Q: The target is a YCII-related domain-containing protein from Caulobacteraceae.

Target sequence: MADFIYLMHEAEPADPAVWEAYINGLNEKGVLRGGSAIGKGVCLRKDGAAPPISHHIVGYLRIEVADMAAAQALLASNPVYEAGGVIEVRELPRAIGPAQD

Starting antibody Fv: VH: EVQLVQSGAEVKKPGASVKVSCKASGYNFKHYSMHWVRQAPGQGLEWIGYIIPLVDKPTYARKFQGRVTMTADTSTSTVYMELSSLRSEDTAVYYCARYTSWLGDGRNYWGQGTLVTVSS VL: DVQVTQSPSSLSASVGDRVTITCRSSQSYFKFFDYNGFSWYLHKPGKAPQLLIYEVSKRASGVPDRFSGSGSGTDFTLTISSLQPEDFATYYCQQYASSIYTFGQGTKVEIK

This is the structural model for those sequences.
Amino acid sequence: MADFIYLMHEAEPADPAVWEAYINGLNEKGVLRGGSAIGKGVCLRKDGAAPPISHHIVGYLRIEVADMAAAQALLASNPVYEAGGVIEVRELPRAIGPAQD
Amino acid sequence: EVQLVQSGAEVKKPGASVKVSCKASGYNFKHYSMHWVRQAPGQGLEWIGYIIPLVDKPTYARKFQGRVTMTADTSTSTVYMELSSLRSEDTAVYYCARYTSWLGDGRNYWGQGTLVTVSS
Amino acid sequence: DVQVTQSPSSLSASVGDRVTITCRSSQSYFKFFDYNGFSWYLHKPGKAPQLLIYEVSKRASGVPDRFSGSGSGTDFTLTISSLQPEDFATYYCQQYASSIYTFGQGTKVEIK
């Protein structure tokens, strides 16, 4: 199993009912680990100017599945993806350790 | 331009059924729920339910469960609402609507309304 | 389904008055991506309902700034800061919770 993050890029806003149906589907499969809208913010640098925030990123979902192909398959019925918007799928690498307590 | 165009007024007898259509244009029909709302004379607004065309899944208010059926035809971008076992208290103007999206532009879109009259 | 109690049922007011209408729901809003689908509508006979406020406090497109919404949890408020002649109508709140939308019973705002 590996962790993935979906970064939803700015697109046509989605219907809340369609989002609820999608999220309920992920929960039924037991793969959803978190998510949120991503709003206002700042980029900070100790010294000097910082770049602007990534304004195009408006939300995220965390998914735990076997591999990248499985992560991509779960984009079916995602409201942003189905409306022709962009989902940036990134792996969240982590160390493999003993079974957790 | 988003438009919702409903079928015309209906006159029905008690116990009959009525099927109202709502044809959508100007947006990606499959990706938005379509809502139905009515107002009977002298009464408040009532939400009846919605259907999500992408997954062809309706959800109904409890009051209408068992009497209402919503369907979507993606080939014609049309939603249908059928109400059965009509009573005089079902006399109302029925509206289809697409609600504003989450973090959207704050625009709802409404059909022109369909008067359904139930009388002997 | 969620119960939504709107008050008052009616009120009389004069042009220029500040008007406050409240809704209380029996259940908290659905929290998904911090979304709250609580809305306020204006309705006049023979016309489709008009969205005034969505997502608790956001003014709908073309709605004057005299309309404001607030609230959280189960308690929500619509305020009209200075009532205008065109504002005499019936107002409805609507909550989205657990895939269900529920209108309040309405508040009729009449000229005094």

A: Every structure and outcome here reflects a computed prediction of the interface, and none is a laboratory measurement.

Q: The first trial is H:N28→K/H:S33→D, numbering each chain sequentially, with H: for heavy, L: for light and no prefix for the target. What happens?

A: The pair is predicted to weaken binding. Both substitutions lie in CDR-H1, but neither the starting design nor the variant can be placed reliably on the target, so there are no contacts to explain the difference. The starting design stays.

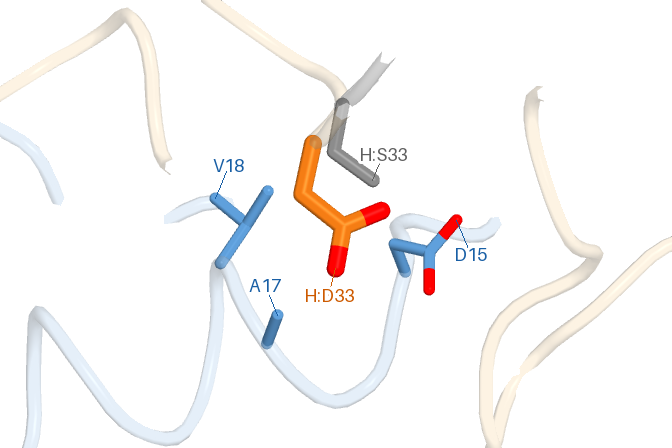
H:S33→D beside target D15, A17 and V18, with the old side chain in gray, the new one in orange and target residues in blue. Each close-up shows one of several predicted models, with close polar atoms joined by dashes; the text goes by what most predictions agree on, which may be fewer bonds.

Q: What about H:S101→N/L:F33→L/L:Y35→R?

A: This variant is also predicted to bind worse than the start, and is dropped. It lengthens a polar side chain in CDR-H3 and removes aromatic rings from CDR-L1. Its position on the target is again uncertain, which leaves the cause open.

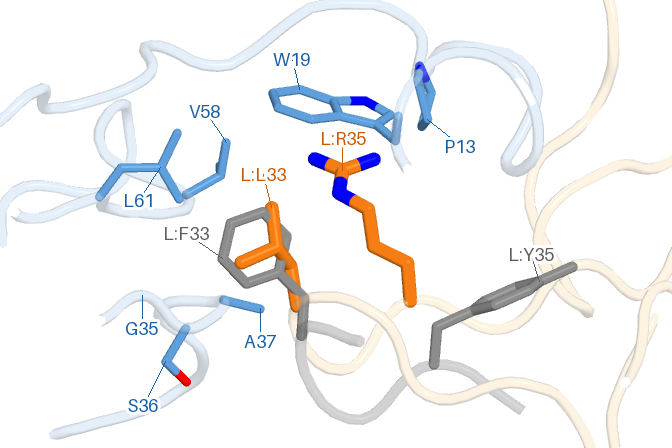
L:F33→L/L:Y35→R, shown with target residues including W19, G35, S36, A37 and L61.

Q: How does H:K57→L fare?

A: It is predicted to strengthen binding greatly, and becomes the best design so far. The antibody now adopts a well-defined position, although the new CDR-H2 leucine only grazes A21. An uncharged side chain may suit that helical alanine better than lysine does, but so faint a contact hardly explains the size of the gain.

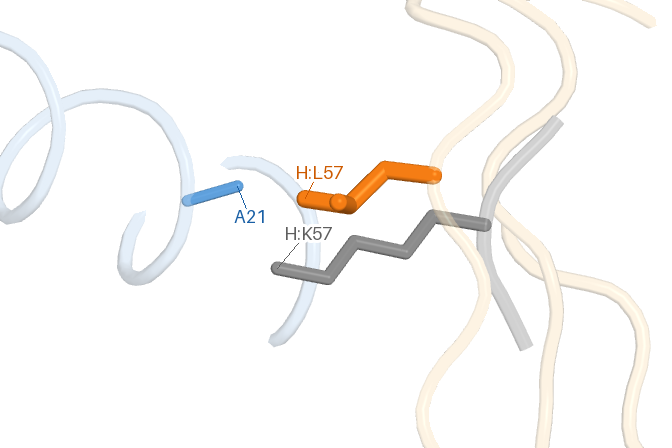
H:K57→L next to target A21.

Q: And L:Y35→I, on that background?

A: Binding is predicted to weaken sharply, so the tyrosine stays. Its ring, in CDR-L1, rests against P16, whereas the isoleucine variant has no dependable binding mode. Aromatic faces often stack well on proline, and a branched aliphatic side chain probably cannot reproduce that fit.

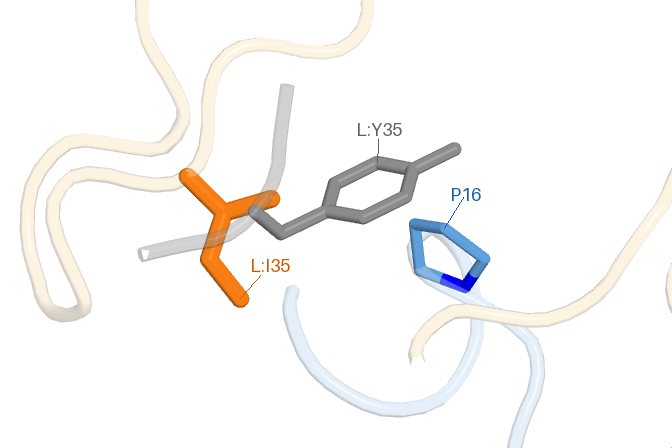
L:Y35→I alongside target P16.

Q: What comes of H:Y32→R/L:F32→K/L:S99→R?

A: The result is predicted to bind far worse and is set aside. Beforehand, H:Y32 brushes P13 and D15, L:F32 lies against W19, and L:S99 in CDR-L3 hydrogen-bonds to E20 through its backbone and side chain. Afterward, the complex is too uncertain to read. Positive charges near acidic residues may not make up for lost shape and hydrogen bonding, though no one substitution can be blamed.

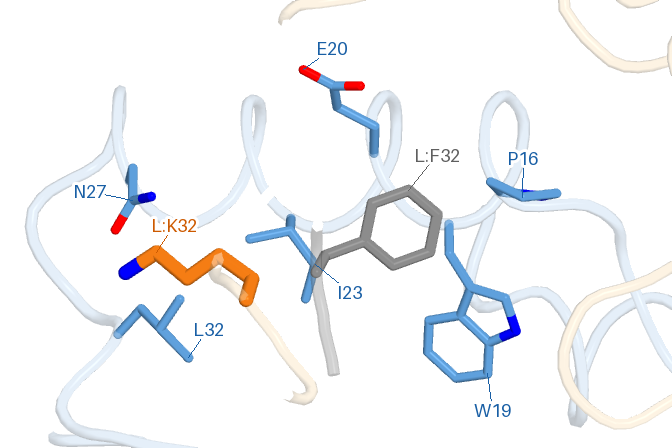
L:F32→K among target residues including P16, W19, E20 and I23.

Q: What does L:S99→E do alone?

A: It is predicted to weaken binding severely, and serine is kept. In place of the hydrogen bonds to E20, there is no longer a reliable arrangement at all. Glutamate would put a longer, negatively charged side chain beside another carboxylate, so repulsion and crowding are both plausible causes.

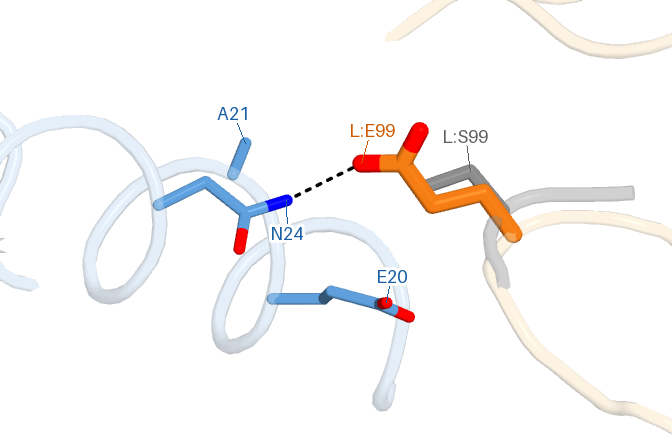
L:S99→E with target E20, A21 and N24.

Q: Next is L:F33→Y/L:Y35→A. How does it compare?

A: Far worse binding is predicted than for the best design so far, so neither substitution is retained. L:F33 sits against W19 and the strand residues S36 and A37. As tyrosine, it still meets W19 and adds a hydrogen bond to it, but gives up the strand contacts. Meanwhile, L:A35 loses the packing on P16. The new hydrogen bond apparently cannot repay these combined losses.

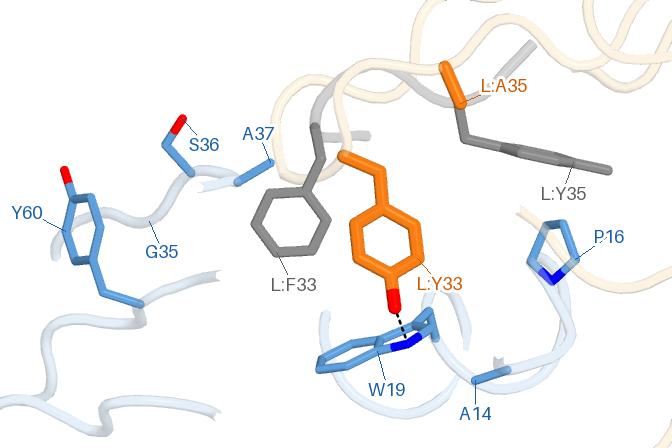
L:F33→Y/L:Y35→A amid target residues including P16, W19, S36 and A37.

Q: What is the outcome for H:L54→V/L:Y96→K/L:Y101→I?

A: Together they are predicted to weaken binding greatly, and are discarded. H:L54 in CDR-H2 leans on E82, L:Y96 in CDR-L3 hydrogen-bonds to E20, and L:Y101 has no consistent target contact. The variant cannot be positioned with confidence. Lost contacts could be responsible, as could altered support for CDR-L3, and this trial cannot separate them.

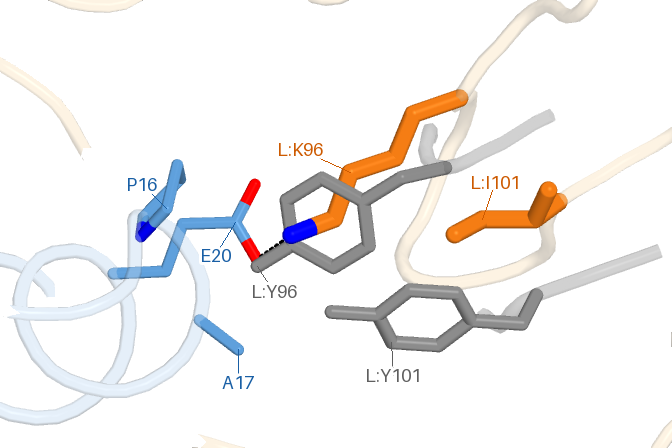
L:Y96→K/L:Y101→I near target P16, A17 and E20.

Q: How about H:H31→L/L:S98→F?

A: This pair is predicted to bind better, and both join H:L57 in the best design so far. H:H31 only skims D15, V18, E82 and A83, while leucine settles against E82 and A83. It may fit the alanine methyl and the nonpolar stem of glutamate more closely. L:98 makes only marginal contact with E20 either way, and L:F30 loses its packing on E20. The contacts point toward the leucine, but this trial does not isolate it.

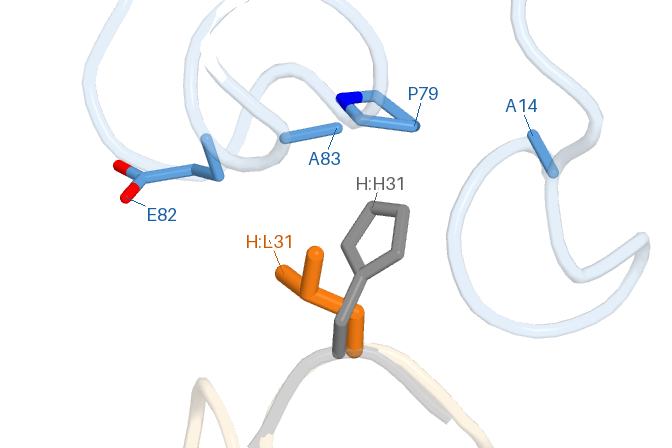
H:H31→L with target A14, P79, E82 and A83.

Q: What follows from H:V55→I?

A: Predicted binding is essentially unchanged, and valine stays. This CDR-H2 residue lightly touches S77, and isoleucine adds an equally faint contact with A21. The position seems peripheral enough that an extra carbon makes little difference.

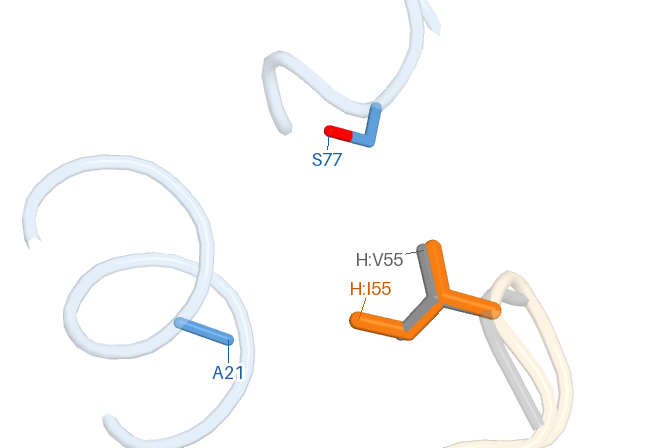
H:V55→I beside target A21 and S77.

Q: In CDR-H3, what does H:S101→A/H:W102→Y/H:L103→R do?

A: It is predicted to strengthen binding, and all three are carried forward. H:A101 nestles against P13 and A14, as serine does. H:Y102 keeps the backbone-to-backbone hydrogen bond with A14 but lacks tryptophan's packing on W19. H:R103 grazes P13, like leucine, and also just reaches A37. Alanine may suit its nonpolar neighbours better, but the contacts do not clearly account for the gain.

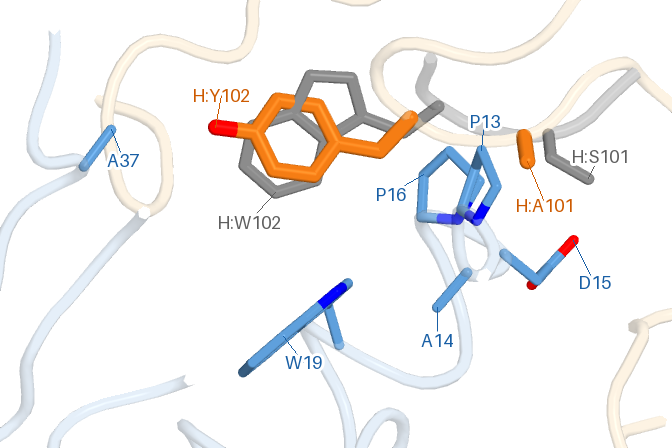
H:S101→A/H:W102→Y with target residues including P13, A14 and W19.

Q: And H:Y32→H/H:A101→S/H:Y102→H?

A: That combination is predicted to bind worse, so the best design so far stands. H:Y32 now presses against D15, which the smaller histidine scarcely reaches. H:S101 preserves the contacts with P13 and A14, and H:H102 preserves the backbone bond to A14. Elsewhere, L:F33 loses its packing against target L61. Looser packing is a reasonable explanation, though each substitution's share is unknown.

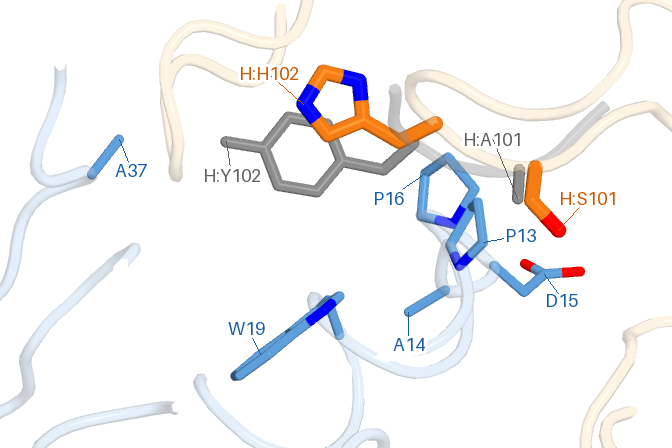
H:A101→S/H:Y102→H near target residues including P13, A14, D15 and P16.

Q: What happens with H:R103→D/H:N108→D/L:S99→G?

A: Binding is predicted to become much weaker, and none is adopted. L:G99 retains the backbone hydrogen bond to E20, but the bond from the serine hydroxyl disappears. H:D103 still skims P13 but no longer A37, and H:108 has no stable target contact in either form. The missing hydroxyl, a more flexible loop and added negative charge against an acidic site could all contribute.

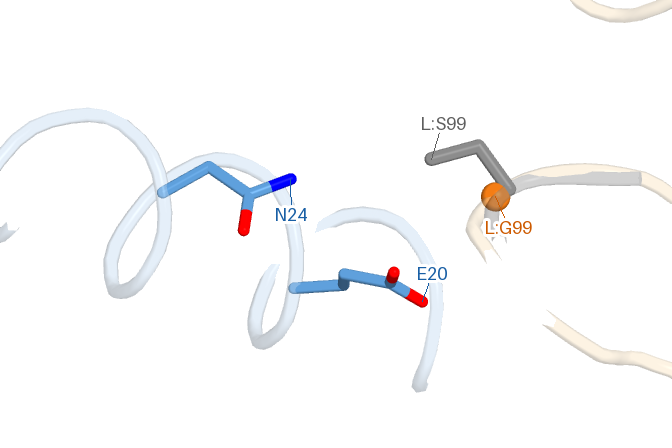
L:S99→G next to target E20 and N24.

Q: How does H:Y32→H/L:I100→P turn out?

A: It is predicted to bind far worse and is not kept. Histidine again trades packing on D15 for glancing contacts, here with P13, D15 and V18. L:100 does not steadily engage the target before or after, yet CDR-L1 contacts shift: L:F32 leaves P16 and W19 for G35, and L:F33 loses target L61. Proline may distort CDR-L3 and disturb the neighbouring loop, but it is not tested alone.

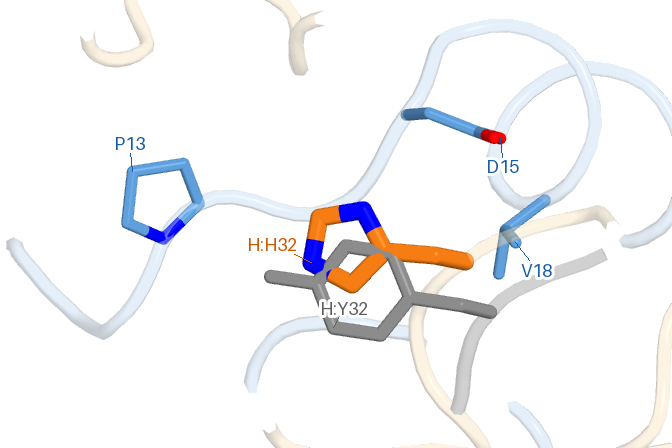
H:Y32→H with target P13, D15 and V18.

Q: What about L:F98→S, which restores the starting residue?

A: Predicted binding stays about level, and the phenylalanine remains. Either side chain only brushes E20. The ring thus seems dispensable, which suggests that H:H31→L supplies the gain in their earlier joint trial.

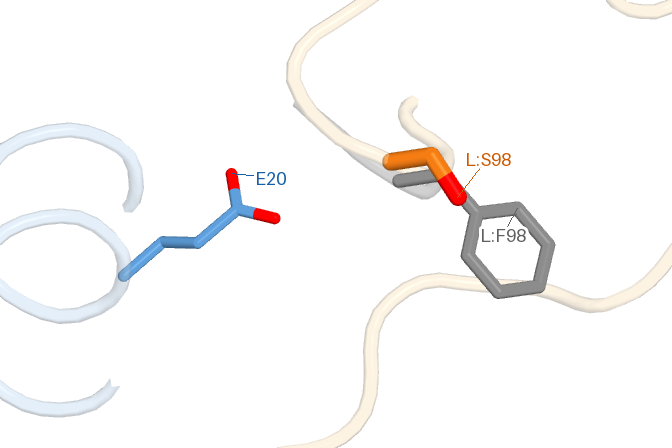
L:F98→S beside target E20.

Q: Which design is best overall?

A: It carries H:H31→L/H:K57→L/H:S101→A/H:W102→Y/H:L103→R/L:S98→F. It is predicted to bind far better than the start, with a confidently modelled interface.

Its sequence: VH: EVQLVQSGAEVKKPGASVKVSCKASGYNFKLYSMHWVRQAPGQGLEWIGYIIPLVDLPTYARKFQGRVTMTADTSTSTVYMELSSLRSEDTAVYYCARYTAYRGDGRNYWGQGTLVTVSS VL: DVQVTQSPSSLSASVGDRVTITCRSSQSYFKFFDYNGFSWYLHKPGKAPQLLIYEVSKRASGVPDRFSGSGSGTDFTLTISSLQPEDFATYYCQQYAFSIYTFGQGTKVEIK

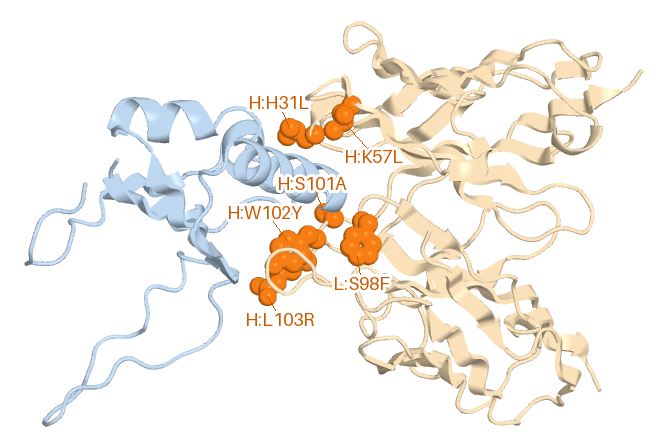
The whole final complex, with the target in pale blue, the binder in pale orange and side chains that differ from the start as orange spheres.

Q: What does this target want from a binder?

A: The predictions favor aromatic rings in CDR-L1. L:F32 covers P16, W19 and E20, L:Y35 rests on P16, and L:F33 fits among target M8, W19, G35, S36, A37 and L61. They also favor neutral hydrogen-bond donors for E20, supplied by L:Y96 and the small L:S99.

On the heavy chain, they favor leucine at H:57, the clearest single gain despite its scant contact, and probably at H:31, against E82 and A83. H:Y32 packs against D15 while H:S33 hydrogen-bonds to it. H:Y50 and H:I52 cover the helix around A17, and H:L54 meets S77 and E82. CDR-H3 offers a small side chain at H:101 to P13 and A14, and a backbone bond from H:102 to A14 that survives each side chain tried.

The predictions argue against isoleucine at L:35 and glutamate at L:99. Less directly, since the evidence comes from combined substitutions, they discourage replacing H:Y32, L:F32, L:F33 or L:Y96, adding acidic residues to CDR-H3, or putting proline at L:100. H:55 and L:98 tolerate the alternatives tried, with little change in predicted binding.